A minibinder against a heavy metal-associated domain protein

The target was a heavy metal-associated domain protein from Eubacteriales, or possibly one domain of it.

Target sequence: MAKVSAYFTIENFSDKQDQAVIKKGLDTFAGVNSVSTNKEQHCVVVDYDSSGVSQKKLSARLEELGYPVKAERQELHVM

The starting design was a minibinder of 75 residues: STRALYLRLFNVVAEVAKRLGPDMEMVPDHFNYEIWVYFKDGLEIYFRVTGKSESQVDSQIDEIRRAAEEYRRAN

Modelled complex:
Amino acid sequence: MAKVSAYFTIENFSDKQDQAVIKKGLDTFAGVNSVSTNKEQHCVVVDYDSSGVSQKKLSARLEELGYPVKAERQELHVM
Amino acid sequence: STRALYLRLFNVVAEVAKRLGPDMEMVPDHFNYEIWVYFKDGLEIYFRVTGKSESQVDSQIDEIRRAAEEYRRAN
Repeated sequence: MAKVSAYFTIENFSDKQDQAVIKKGLDTFAGVNSVSTNKEQHCVVVDYDSSGVSQKKLSARLEELGYPVKAERQELHVM
Repeated sequence: STRALYLRLFNVVAEVAKRLGPDMEMVPDHFNYEIWVYFKDGLEIYFRVTGKSESQVDSQIDEIRRAAEEYRRAN
């Protein structure tokens, strides 16, 4: 159905190790299509299928991995 | 098959990388069916094909094409 992009602002990730941990950690959910980062913007973006995972689950996973979420928003992609 | 879907994604990412030249690097991992993508402006994308449906791989293809277009508009 609709593809969703969730945007998370993370203050404390800055090196390549952090980015790999985040990307692989979030990709474990079946609904996740891809994970992107931009370290200069302190931003993690997850493209996902809303039927398989939720923004709340993704946010909780980031917190569990040790990356407190400072801000979050989503963008719905209509058909 | 997973290998067939991976090759579909790989071919598209490779096409995008060719068009963007030095502004994009791809690092494929054939053993894990993963592709790491790096744009000059700091955007990094992780794709894993294992366990993904055909429609999810179609979404990955749409994303890399959209990311390339957005990069070109901004640069």

Its third strand paired with the target backbone at V35 and T37. Binder W36 and Y46 lay against the target helix bearing A20, K23, K24 and D27, while E44 formed a salt bridge with target K23, and R48 and K52 did so with D27. The binder's second helix ran across the target's sheet, near N33, S34, S36 and D47.

All structures and binding effects here came from calculation, not experiment. Each round was compared with the parent sequence, the best design up to that point. Swapped residues always belong to the binder.

1. H30D and Y46F together left predicted affinity about level. Loop position 30 had no lasting target contact in either form. On the third strand, F46 kept the tyrosine's packing against target K23, K24 and D27 and its backbone hydrogen bond to V35, suggesting that the hydroxyl was dispensable. Neither swap was kept.

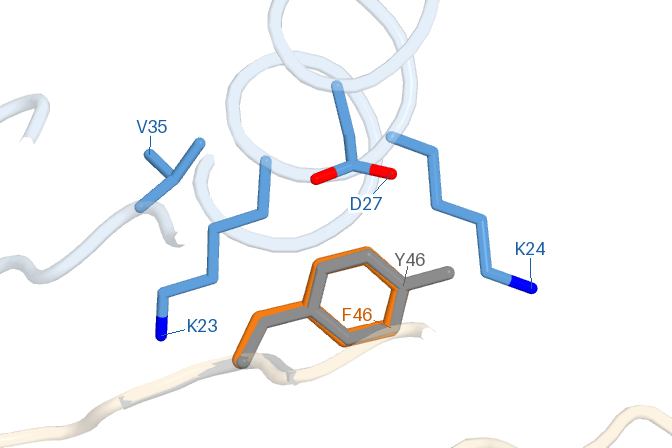
Y46F beside target K23, K24, D27 and V35, with the old side chain gray, the new one orange and target residues blue. These views use one predicted model apiece and draw its polar contacts as dashes; the text goes by what most predictions agree on, which may be fewer bonds.

2. E44Y was predicted to diminish binding sharply. The tyrosine preserved the strand's backbone bond to target T37 and rested against Q19, but the salt bridge to K23 was gone. The new packing apparently could not replace that charge pair.

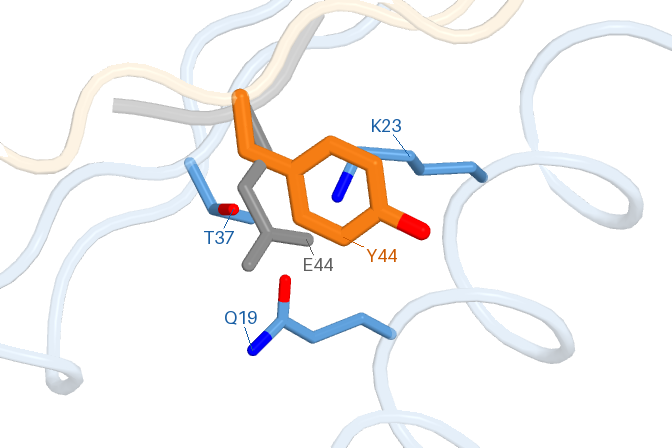
E44Y with target Q19, K23 and T37.

3. E34L with L43E came out far behind in the prediction. E34, on the second strand, had only grazed target K24, and L43, on the third, had brushed S36, T37 and N38. The variant could not be placed reliably on the target, and such light contacts did not reveal which swap was responsible.

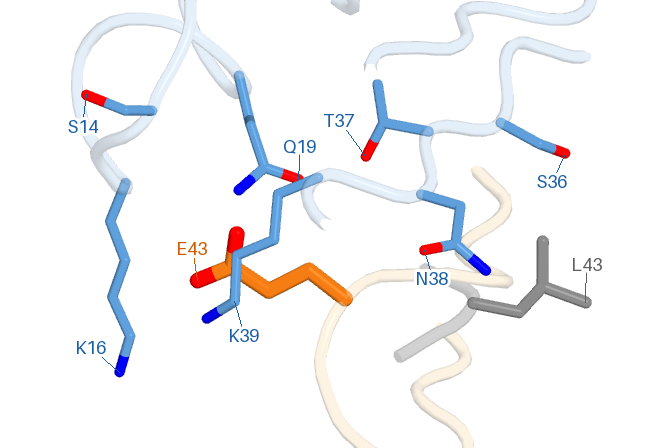
L43E, overlaid on the parent's pose, near target S36, T37 and N38.

4. With E44L, predicted affinity was far lower, and no trustworthy complex emerged. Leucine is close to glutamate in size but cannot pair with target K23, which again pointed to the value of the negative charge.

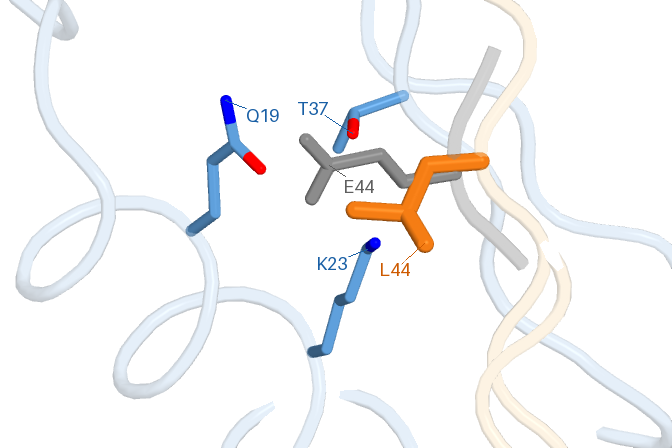
E44L with target Q19, K23 and T37.

5. Q56H was expected to reduce affinity greatly. From the second helix, the glutamine had hydrogen-bonded to the backbone of target A30 and to N33, also lying against the latter. Histidine merely leaned on G31, and binder E63 lost its bond to S36. The shorter, stiffer side chain probably could not reach the same partners, and new contacts elsewhere did not compensate.

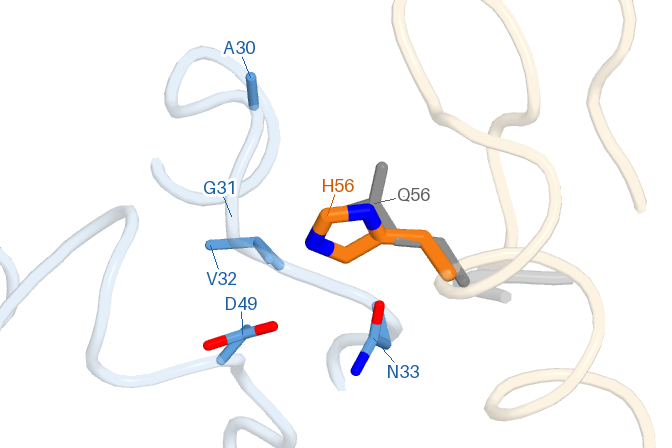
Q56H with target A30, G31 and N33.

6. E44W was far inferior by the computed score and gave no dependable binding mode. Like tyrosine and leucine, tryptophan removed the charge facing target K23. The shared loss of that salt bridge was the simplest explanation for all three results.

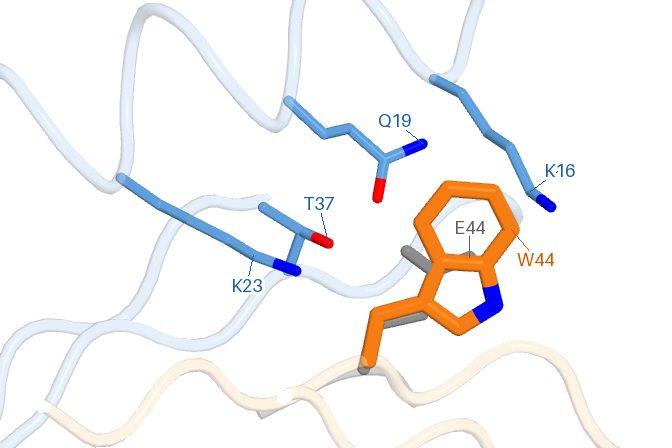
E44W with target Q19, K23 and T37.

7. E63A was predicted to boost binding. On the second helix, the glutamate had hydrogen-bonded to target S34 and S36, but at the price of sitting near the like charge of D47. Alanine made only faint contact with S34 and D47, so relief of repulsion probably outweighed the lost bonds. Binder D62 also gained a salt bridge to target K3, and W36 reached K23. This variant became the parent sequence.

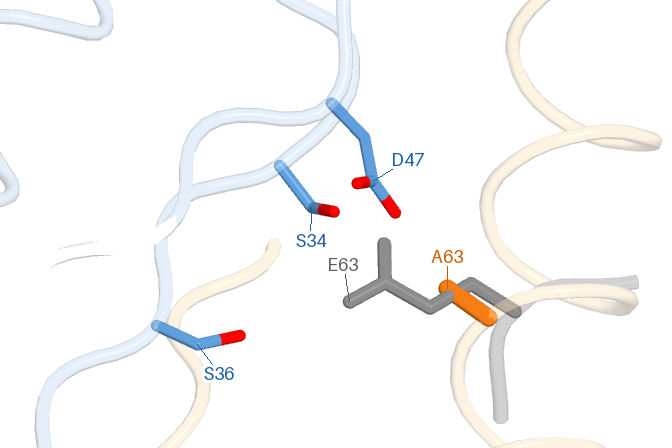
E63A with target S34, S36 and D47.

8. F47E made little difference to predicted affinity. Glutamate lay against target S34 as phenylalanine had, so this third-strand position did not seem to need a ring. Binder K52 gained a hydrogen bond to the backbone of target V32, while D62 lost its bridge to K3. The parent was retained.

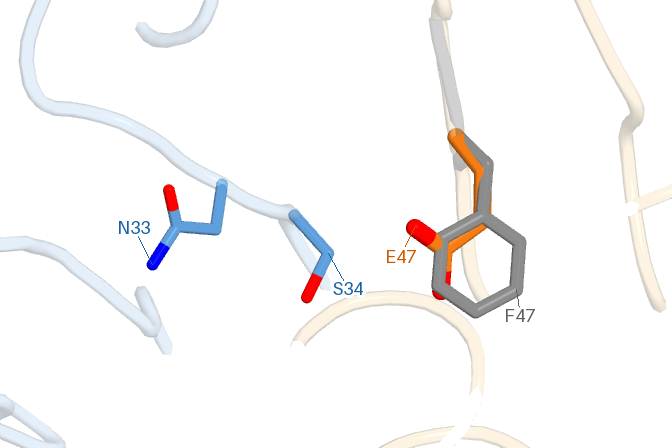
F47E with target N33 and S34.

9. K18E with A63R came out ahead in the prediction. Position 18, on the first helix, made no persistent target contact before or after. R63 reached farther than alanine and hydrogen-bonded to target S36, without bringing a negative charge back beside D47, although the bridge from binder D62 to K3 lapsed. Arginine was the more plausible contributor, but neither swap was tested alone. Both entered the parent sequence.

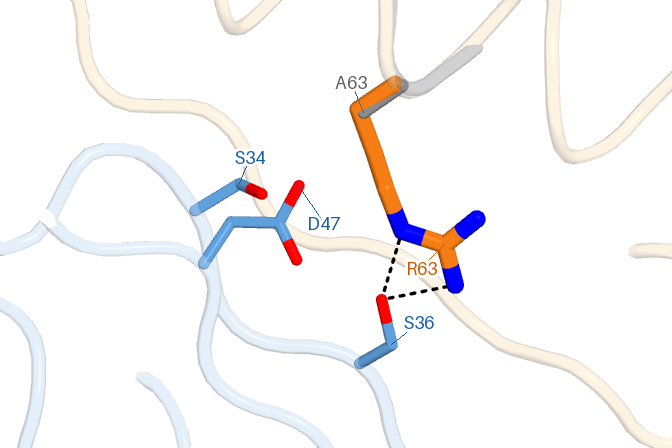
A63R with target S34, S36 and D47.

10. After K52S, predicted affinity was much lower. The lysine had reached from a loop to form a salt bridge with target D27, whereas serine was too short to hold any contact. Binder E34 and Y46 gained polar contacts to target K24, and Q60 settled against N33, yet these apparently did not make up for the missing charge pair.

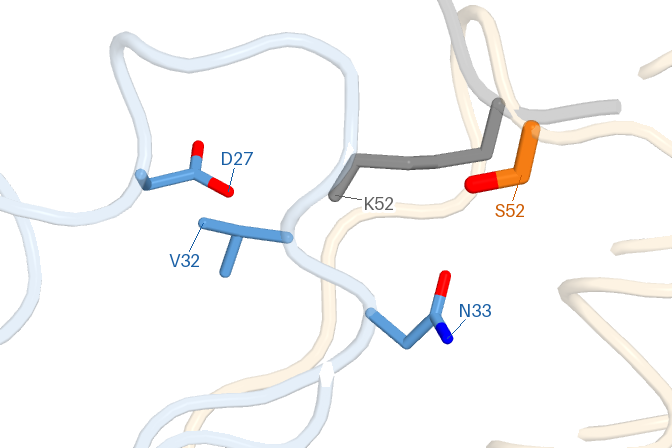
K52S with target D27, V32 and N33.

11. L43K was expected to reduce affinity substantially. Lysine still skimmed target T37 and N38 but no longer S36, a change too small to explain the result. Since L43E had also been part of a steep decline, charge may have been unwelcome at this strand position.

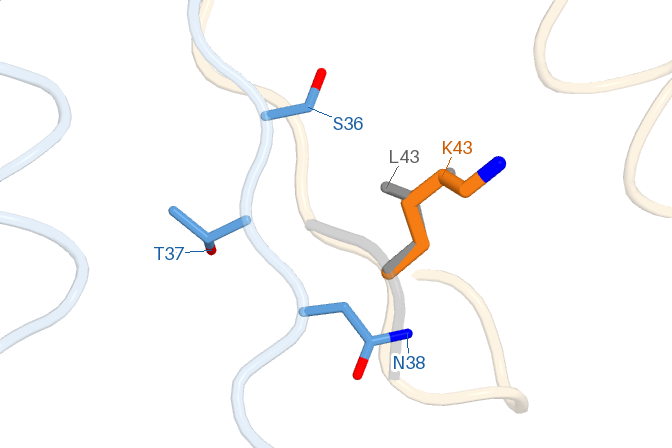
L43K with target S36, T37 and N38.

12. F10Y left predicted binding essentially unchanged. Neither ring engaged the target from this first-helix position, so the added hydroxyl had no partner there. The swap was dropped.

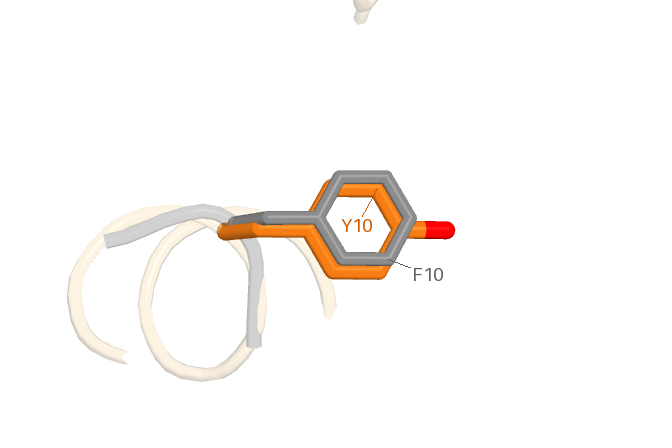
F10Y, with no target residue close enough to draw.

13. S59A came out about even in the prediction. On the second helix, the serine had hydrogen-bonded to target K3 and nestled against K3 and N33. Alanine kept only the N33 contact, while binder K52 picked up a bond to the V32 backbone. The link to K3 seemed expendable, but the parent stayed as it was.

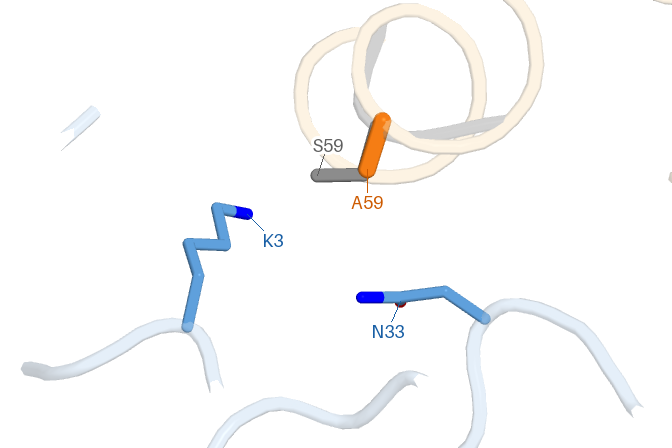
S59A with target K3 and N33.

14. F47M was on a par with the parent by the computed score. Methionine only grazed target N33 and S34, where phenylalanine had rested on S34, and binder K52 again bonded to the V32 backbone. Like F47E, it suggested a tolerant position and was not adopted.

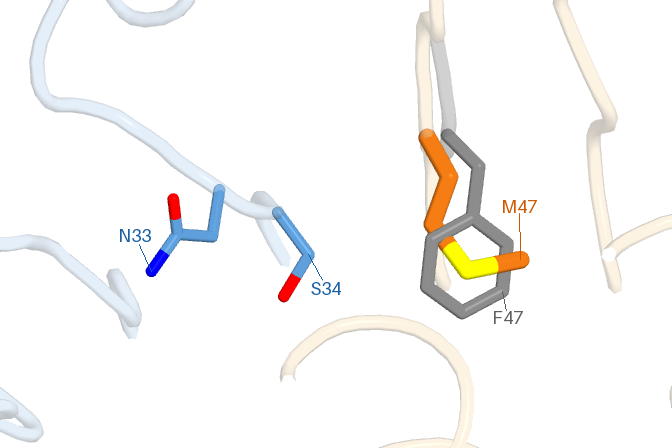
F47M with target N33 and S34.

15. Y46F with A68Y was predicted to leave binding much the same. F46 again reproduced the contacts with target K23, K24, D27 and V35, and position 68, on the second helix, stayed clear of the target in both forms. Either aromatic ring appeared adequate at 46, and the parent was kept.

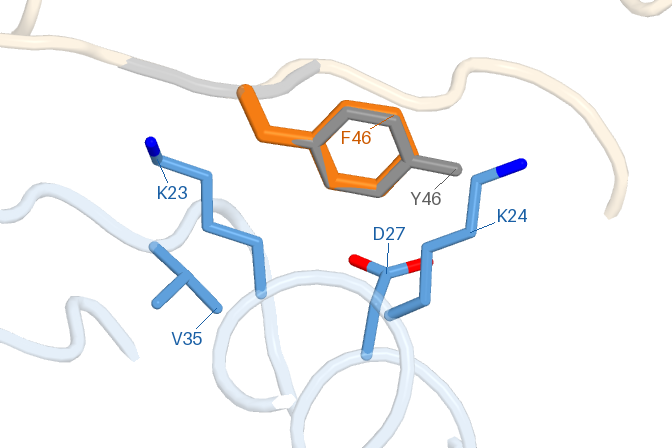
Y46F with target K23, K24, D27 and V35.

16. Y46D with R63M was predicted to diminish binding severely, and the complex could not be modelled with confidence. Aspartate removed the ring that had covered target K23, K24 and D27 and would have put a like charge near D27. Methionine could not replace arginine's hydrogen bond to S36. Alanine had been tolerated at 63, which cast suspicion on Y46D without isolating it.

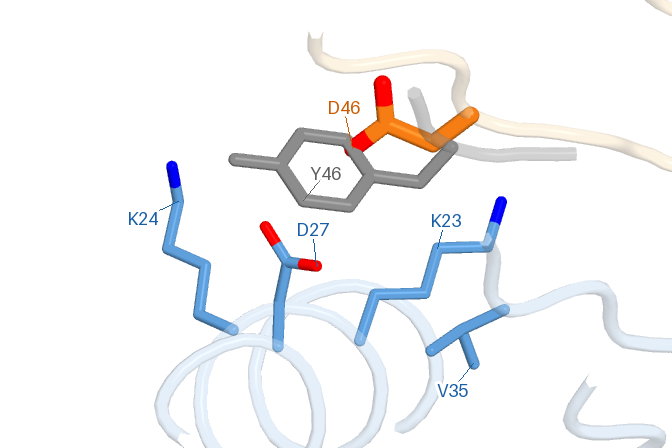
Y46D with target K23, K24, D27 and V35.

17. Y46L with F47S fell far behind in the prediction, leaving the binder's placement uncertain. The pair removed the rings that had rested on the target helix and on S34, respectively. Because position 47 had accepted glutamate and methionine, leucine was the likelier cause, perhaps lacking a flat face to lay across the target's lysine side chains. Serine at 47 was not tested separately, however.

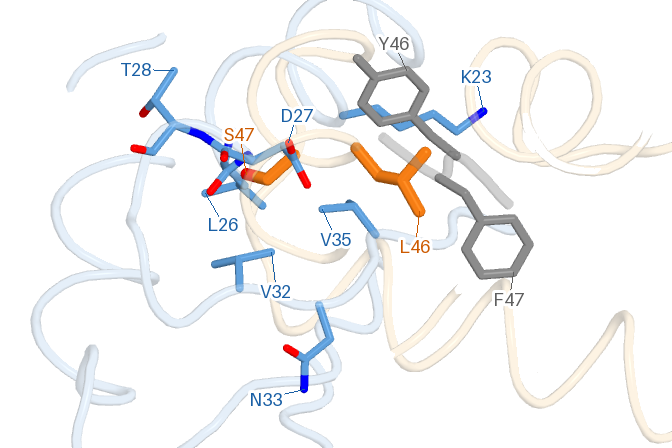
Y46L and F47S, overlaid on the parent's pose, near target K23, D27, N33 and V35.

18. With Q56Y and R63Y, predicted affinity was much lower and no credible complex formed. Bulky rings replaced the flexible side chains that had bonded to target A30 and N33, and to S36. The decline echoed Q56H, though either swap could have contributed.

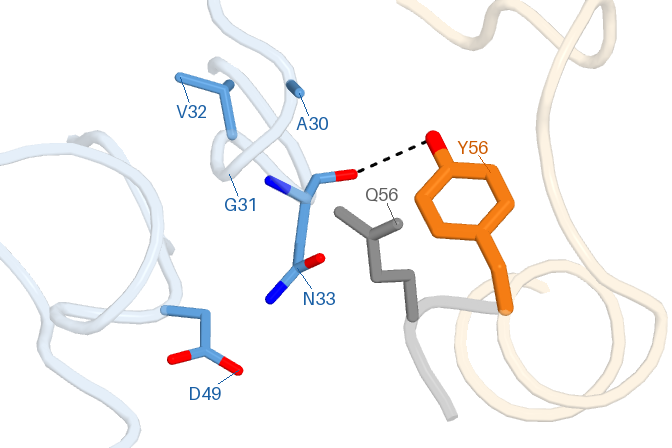
Q56Y with target A30, G31 and N33.

The best design overall came from round 9 and differed from the start by K18E and E63R, the latter reached by way of alanine. Its predicted affinity was far higher than the starting design's, and its interface was modelled with confidence.

Final sequence: STRALYLRLFNVVAEVAERLGPDMEMVPDHFNYEIWVYFKDGLEIYFRVTGKSESQVDSQIDRIRRAAEEYRRAN

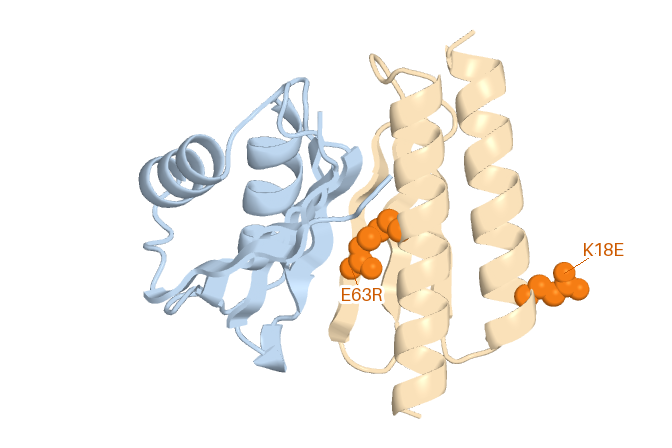
The final complex, with the target pale blue, the binder pale orange and the side chains that differ from the start as orange spheres.

The predictions favored a binder strand paired with target V35 and T37, flanked by charges matched to the target helix: glutamate at 44 for K23, and lysine at 52 for D27. Between them, they favored an aromatic ring at 46, either tyrosine or phenylalanine, along with glutamine at 56 to bond with target A30 and N33, and leucine at 43. At 63, alanine was preferred to an acid beside target D47, and arginine did better still when accompanied by K18E. Binder W36, R48, Q60 and R66 also contacted the target but were never varied, while positions 47 and 59 tolerated the single swaps tried. The changes to avoid, by these predictions, were uncharged replacements at 44 or 52, a ring at 56, a charge at 43, an acid at 63 and, probably, loss of the ring at 46.